# Fitting a nanobody to the sheet of a Gnk2-homologous domain

A β-sheet that displays aromatic rings beside polar side chains poses a mixed chemical problem: a binder has to cover the oily patches without stranding groups that would otherwise hydrogen-bond to water. The target here, a Gnk2-homologous domain of cysteine-rich repeat secretory protein 59 from Arabidopsis thaliana, offers such a surface, bordered by loops.

The target sequence is: KKPNSIWSGDDPIPKSLGPFKKRLYKKMGEAIVRSSTLSSALTPYYYLDVTRFDGSYDLDSLVQCSPHLNPENCTICLEYALQEIIDCCSDKFWAMIFTPNCFVNYMITTS

The starting nanobody is: EVQLVESGGGVVQPGRSLRLSCAASGFTISDYMMHWVRQAPGKGLEWIGNIYYEGVKFYNPSLKSLVTISRDDSTNTLYLQMNSLRAEDTAIYYCARFEFGDSDSPEDGFSWGKGTLVTVSS

The predicted pose of the binder on its target:
């Protein structure tokens, strides 16, 4: 229930990207699922990906949970963190959030 | 026990380059997510970029063309290379380590250095 540490850019996403919030939520949700199922012995619950976000843009995403969480609690933490970023910062090119148990970062870059 | 000591700051002329160092002790730098952050006079904290376990780096897009983060695991040292410095780059530059923990506050997961002042002035 404690405050999270949230950082974001200042520059707004172009309106031409359409329904940015919904598309970001969907793409980051996919990254969350992969992090909880694809963790390695060296960096558990860690997932870094680059996916096509829209025509001229890519979405760089990084998610990680504390290694002490089980997979279910990792997913719960990451979904909470994603919702916090969406509520704060969904109109920005990038944001990241640190919670006590997990970390979510997205960055919109030009191809 | 965790300590981060930044160095390399000073007065530098516009257009020049500068490399900052962050010497870490009490932990192995390659096991953690490490960040560079700066604070210009009268402004809030501005994230510069980070480096992850496998050497993957993310940068603030507004600074990406001007900065490079690197790490020397043999000396347990994080670096920030800054090029084409401008007056607006005057700031205290901090390195930081983030670690997940049991604390109620995510700020408690950060370990900060004392910072190193960079002044860009003619």
């Amino acid at each position: 229930k404690k405050p999270n540490s949230i950082w974001s850019g200042d520059d707004p996403i172009p309106k031409s990207l359409g329904p940015f919030k919904k598309r970001l939520y969907k793409k980051m949700g996919e990254a969350i699922v992969r992090s909880s199922t694809l963790s390695s012995a060296l960096t558990p619950y860690y997932y870094l990906d680059v996916t096509r976000f829209d025509g001229s843009y890519d979405l760089d995403s990084l998610v990680q949970c504390s290694p002490h969480l089980n997979p279910e609690n990792c997913t719960i933490c990451l979904e909470y963190a994603l919702q916090e970023i969406i509520d704060c910062c969904s109109d920005k090119f990038w944001a990241m959030i640190f919670t006590p148990n997990c970390f979510v970062n997205y960055m919109i870059t030009t191809s | 026990e965790v300590q981060l000591v930044e160095s390399g700051g000073g007065v530098v002329q516009p257009g020049r380059s500068l490399r900052l160092s962050c010497a870490a002790s009490g932990f192995t730098i390659s096991d953690y997510m490490m960040h560079w952050v700066r604070q210009a006079p009268g402004k809030g904290l501005e994230w510069i970029g980070n480096i992850y376990y496998e050497g993957v780096k993310f940068y603030n897009p507004s600074l990406k063309s001007l900065v490079t983060i690197s790490r020397d695991d043999s000396t347990n040292t994080l670096y920030l290379q800054m090029n084409s410095l401008r007056a607006e780059d005057t700031a205290i530059y901090y390195c930081a380590r983030f670690e997940f923990g049991d604390s109620d506050s995510p700020e408690d997961g950060f370990s900060w250095g004392k910072g190193t002042l960079v002044t860009v002035s003619s």

All structures and binding outcomes here are computed, not measured. Residues are numbered sequentially along each chain, without an antibody scheme. Each step makes a few swaps in the parent sequence, meaning the best design so far.

## The CDR2 and CDR3 loops against the sheet

Step 1 combines Y52W, F100H and D104Q, and the result is a much poorer predicted binder. In the parent, CDR2's Y52 rests on target Y46, L62 and F103, while CDR3's F100 lies against target Q64 to S66 and N101 to F103. Binder D104 only grazes the target. A bulkier ring at 52 or a more polar one at 100 may fit badly, but the variant has no reliable pose to inspect.

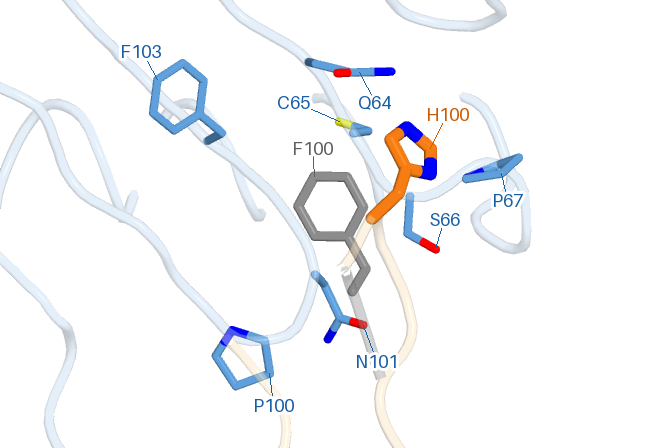
F100H laid onto the parent's pose, with the old side chain gray, the new one orange and target residues, including Q64, N101 and F103, blue. Throughout, dashed lines are the polar contacts of just the one model drawn; the text goes by what most predictions agree on, which may be fewer bonds.

In step 2, V56I and F110V also give a far poorer predicted binder. Binder V56 touches target L48, and F110 in CDR3 meets the ring of target F98. Valine may be too short to reach that ring, although the new complex cannot be modelled with confidence.

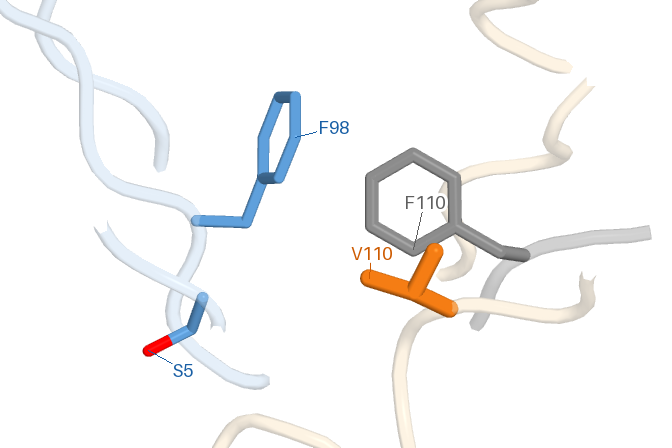
F110V beside target S5 and F98.

Step 3, with F98H and E107K, is a much poorer predicted binder too. Both chains have a phenylalanine numbered 98, and in the parent these lie against each other, whereas binder E107 merely brushes target P3. The variant's placement is uncertain, but histidine plausibly suits that oily contact less well.

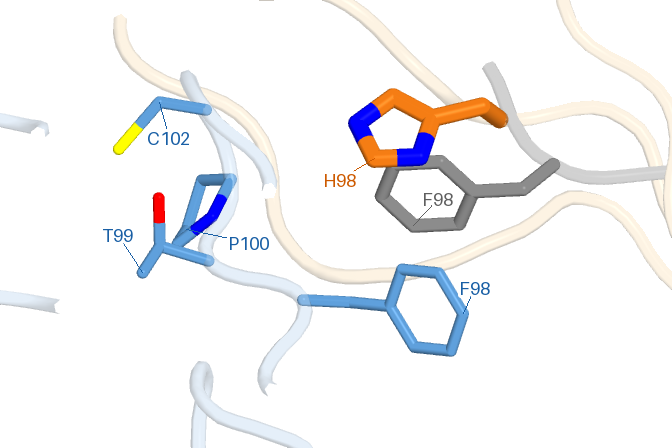
Binder F98H near target F98, T99 and C102.

Y52F, E54R and F100Y make step 4 a poorer predicted binder. The swaps remove a hydroxyl near target Y46, add one to the ring beside target Q64 and N101, and reverse a peripheral charge near target T43. Without a dependable pose, their effects cannot be traced.

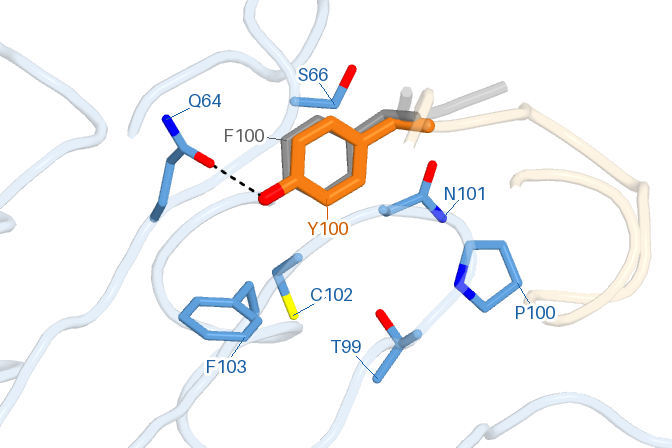
F100Y among target Q64, S66, N101 and F103.

Step 5 pairs D104Y with F110P and yields a poorer predicted binder. Binder D104 hardly reaches target K2 and P100, but F110 leans on target F98. Proline removes that aromatic ring and constrains the backbone, which could reshape CDR3; no convincing complex emerges to confirm it.

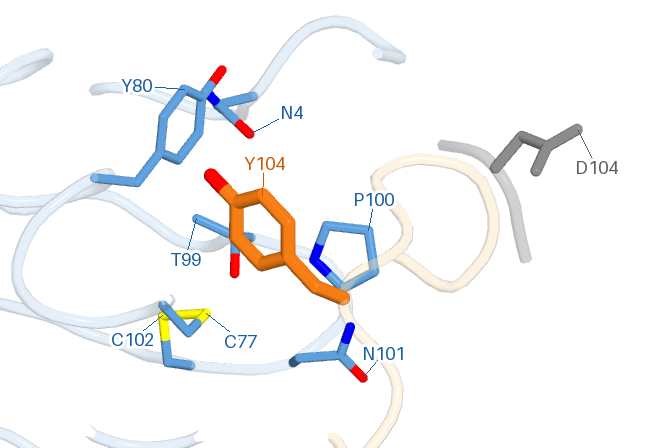
D104Y laid onto the parent's pose, near target N4, Y80 and P100.

With Y52L, F100E and D104Y, step 6 is a far poorer predicted binder. Two rings that contact target F103 disappear, and one gives way to a carboxylate. Burying a charge is generally costly, so that is a reasonable suspect, though the variant's own contacts are unknown.

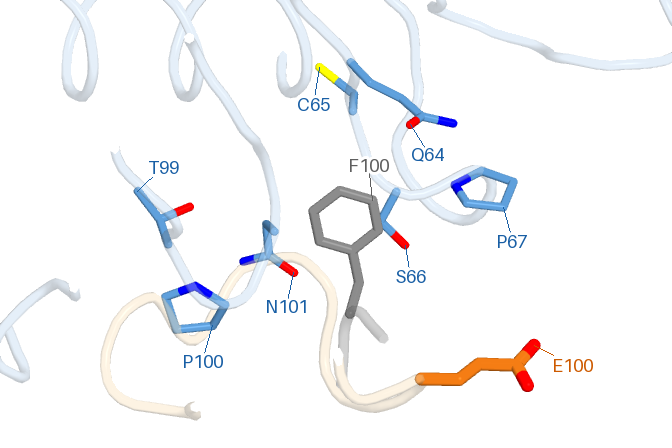
F100E laid onto the parent's pose, beside target Q64, S66 and N101.

Step 7 brings Y53G, D104N and F110E, for a poorer predicted binder. In the parent, CDR2's Y53 covers target T43 and Y46 and hydrogen-bonds to target Q64. Glycine has no side chain to offer there, and glutamate at 110 seems an unlikely partner for target F98. The pose remains unresolved.

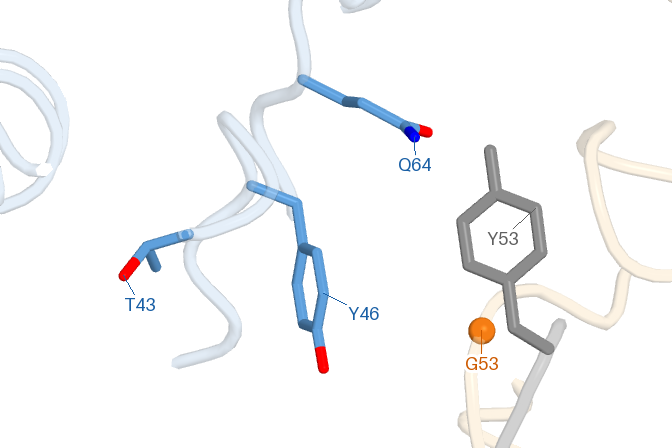
Y53G with target T43, Y46 and Q64.

## Around target L48 and F98

Step 8 introduces V56W and D104Q, giving a better predicted binder that becomes the parent sequence. W56 in CDR2 sits on target L48 as valine did, and Q104 in CDR3 makes no lasting contact. Elsewhere, binder Y52 gains a hydrogen bond to target Q64, and binder F98 reaches target F103. Binder Y52, Y53 and F58 lose their packing against target L62, Q64 and N105, respectively. The gain may come from this reseating, and neither swap can claim it alone.

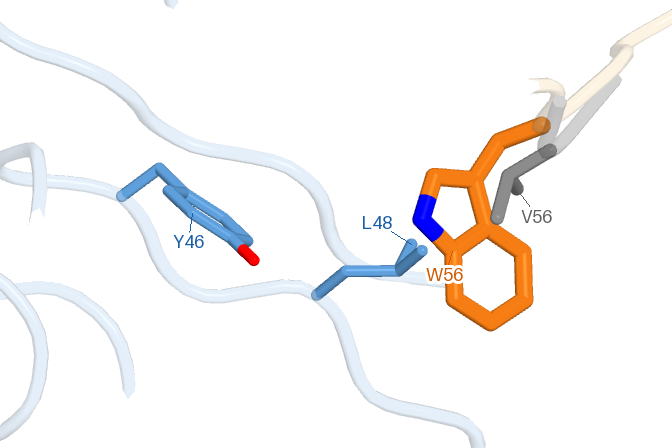
V56W next to target Y46 and L48.

In step 9, W56V and F98D produce a much poorer predicted binder. Valine restores the earlier side chain beside target L48, while aspartate puts a charge where a ring met target F98 and F103. The aspartate looks the likelier cause, but no trustworthy pose is available.

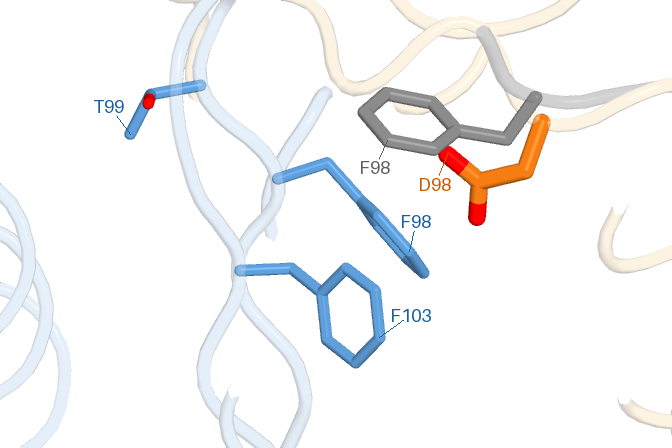
Binder F98D laid onto the parent's pose, facing target F98, T99 and F103.

F100Y and S103G leave step 10 a far poorer predicted binder. The parent's F100 nestles between target Q64 to P67 and P100 to F103, while binder S103 has no steady partner. An added hydroxyl could crowd that niche, or glycine could loosen CDR3; the model is too uncertain to say.

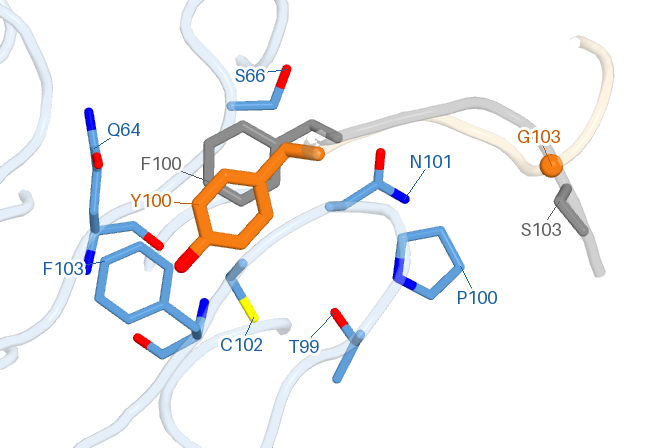
F100Y and S103G laid onto the parent's pose, with target Q64, S66, N101 and F103.

Step 11 combines W56V, E107S and G109Q and is about as good a predicted binder as the parent, which stays in place. V56 still meets target L48, position 107 remains unengaged, and Q109 adds a hydrogen bond to the backbone of target T99. Binder F58 regains target N105, but binder M33 leaves target F98 and binder F98 leaves target F103. Gains and losses may simply cancel.

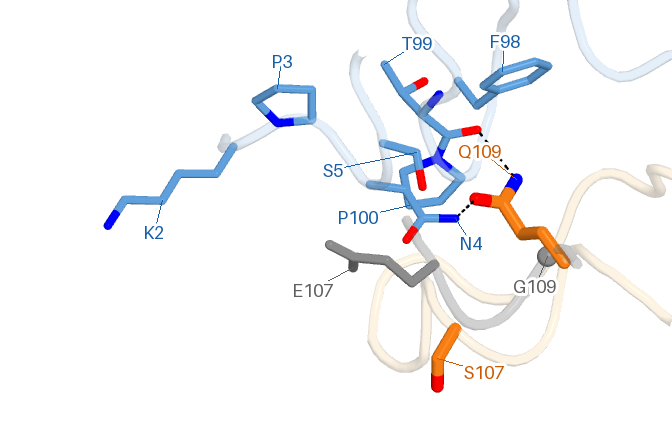
G109Q and E107S near target K2, P3, F98 and T99.

A much poorer predicted binder comes from neither side chain in isolation but from F98Q and S105L together in step 12. Binder S105 only skims target P100, whereas binder F98 presses on target F98 and F103. A flexible amide is probably a weak substitute between those rings, although the variant cannot be placed reliably.

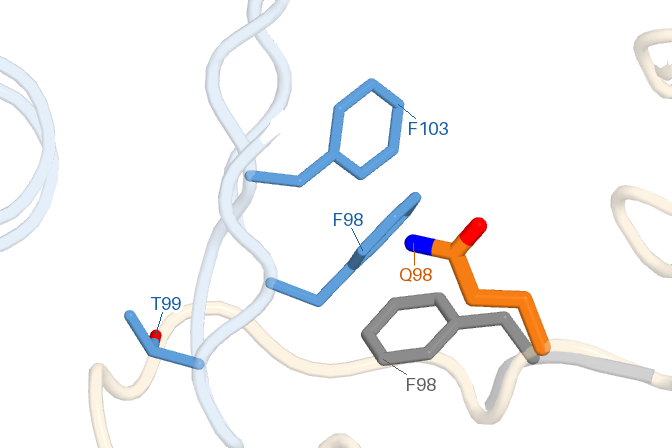
Binder F98Q laid onto the parent's pose, beside target F98, T99 and F103.

Step 13, carrying F58Y, F100Y and S103D, is a far poorer predicted binder. Two packed rings gain hydroxyls: F58, which lies on target L48 and L62, and F100 in its niche. The new contacts are unknown, but F100Y has now fared badly with three different sets of companions, suggesting that the hydroxyl is unwelcome.

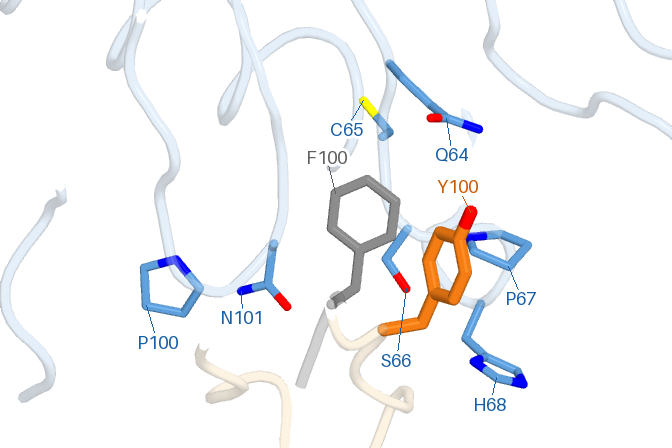
F100Y near target Q64, S66, P67 and H68.

N50Q, F98T and D108I turn step 14 into a much poorer predicted binder. Binder N50 and D108 have only glancing contact with target M96 and K2, respectively. No clear pose emerges, but threonine presumably cannot cover target F98 and F103 as phenylalanine does.

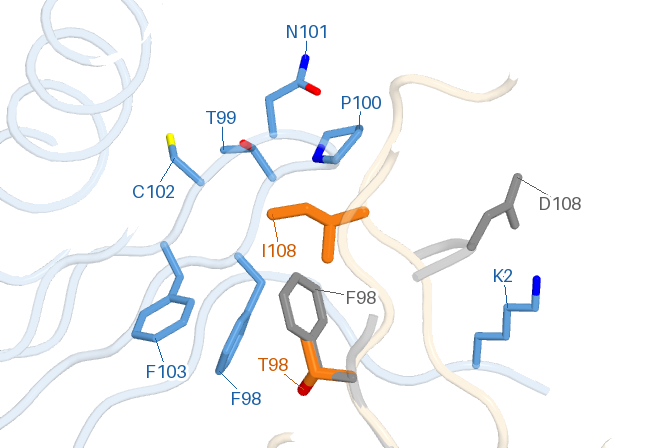
Binder D108I and F98T laid onto the parent's pose, with target K2, F98, P100 and F103.

## The end of CDR2 and the CDR3 loop

Step 15 makes the swaps W56V, Y59F and S103D, and this far better predicted binder becomes the parent sequence. V56 keeps the contact with target L48, F59 grazes target M107 just as tyrosine did, and D103, like serine, has no steady partner. The contacts do not explain the gain, and the credit belongs to the combination.

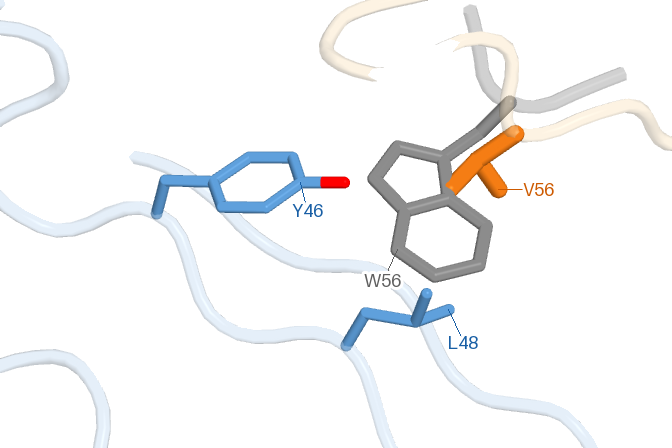
W56V beside target Y46 and L48.

In step 16, F98Y, E107S and F110L give a much poorer predicted binder. Y98 keeps target F98 and F103 and adds hydrogen bonds to the backbone of target T99 and C102. S107 settles against target K2, and L110 touches target W7 as well as F98. Binder H35, Y52 and D108 gain contacts too, but binder M33 loses target F98 and framework L45 loses target W7. That lost packing may outweigh the additions; new hydrogen bonds do not guarantee a better design.

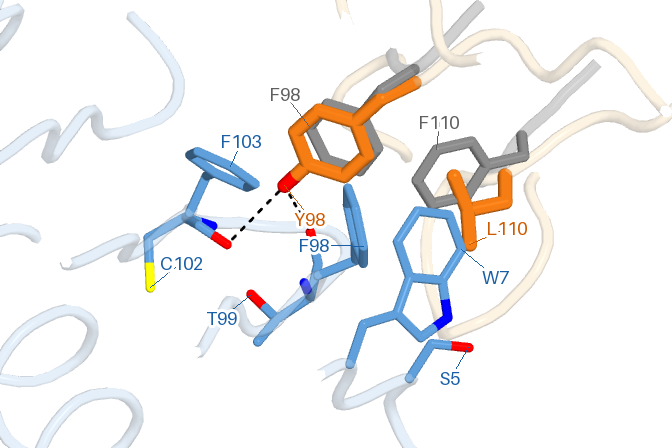
Binder F98Y and F110L with target W7, F98, T99, C102 and F103.

F58Y and D103E make step 17 a far poorer predicted binder. The parent's F58 spans target L48, D60 and L62, whereas tyrosine keeps only D60 and L62. Neither acid at binder 103 holds a contact, so the loss of target L48 is the visible suspect, though an effect on CDR3's shape remains possible.

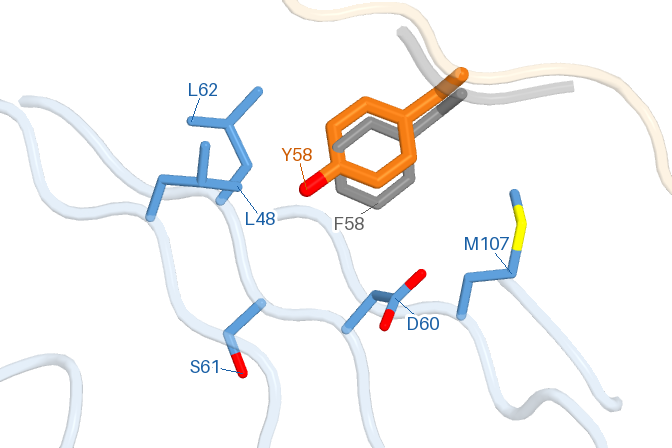
F58Y near target L48, D60 and L62.

Step 18 combines Y53F, F58L and F59Y, and the outcome is a poorer predicted binder. F53 keeps target T43 but loses Y46, the smaller L58 retains only target L62, and position 59 still just brushes target M107. Binder L45 also leaves target W7. Thinner coverage of the sheet is a plausible explanation.

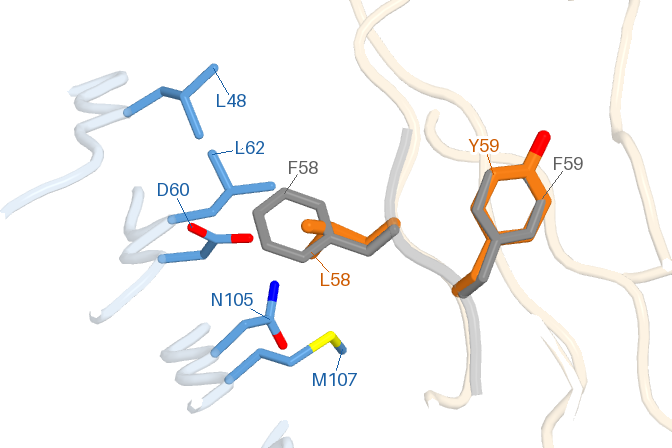
F58L and F59Y with target L48, D60, L62 and M107.

## What this surface asks of a binder

The best design comes from step 15. It is a far better predicted binder than the start, has a confidently modelled interface, and differs by Y59F, S103D and D104Q.

Its sequence is: EVQLVESGGGVVQPGRSLRLSCAASGFTISDYMMHWVRQAPGKGLEWIGNIYYEGVKFFNPSLKSLVTISRDDSTNTLYLQMNSLRAEDTAIYYCARFEFGDDQSPEDGFSWGKGTLVTVSS

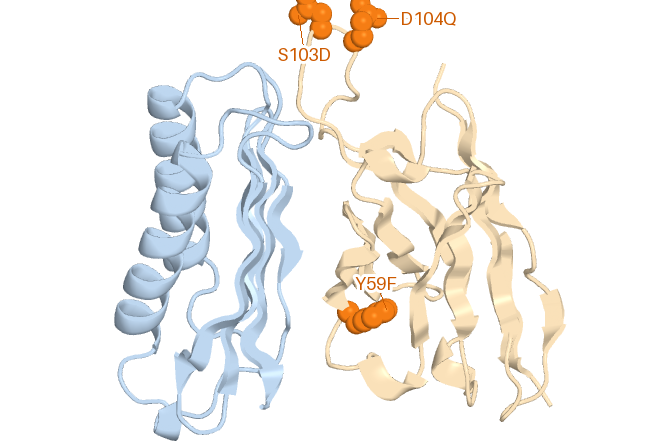
The whole final complex, with the target pale blue, the binder pale orange and side chains that differ from the start as orange spheres.

The predictions favor phenylalanine at binder 98, 100 and 110, covering target F98, F103 and the niche beside Q64. In CDR2 they favor tyrosines at 52 and 53 around target Y46, with Y52 hydrogen-bonding to target Q64, and phenylalanine at 58 across target L48 and L62. Position 56 accommodates valine or tryptophan. Binder M33 and H35 also meet target F98, and framework V37, L45, W47 and W112 surround target W7, though none of these is varied.

Variants that shrink the contacting rings, replace them with polar or charged groups, or add hydroxyls at 58, 98 or 100 are consistently poorer predicted binders, with the caveat that swaps always come in groups. The predictions favor keeping those aromatic contacts intact and varying their margins, where the best design carries F59, D103 and Q104.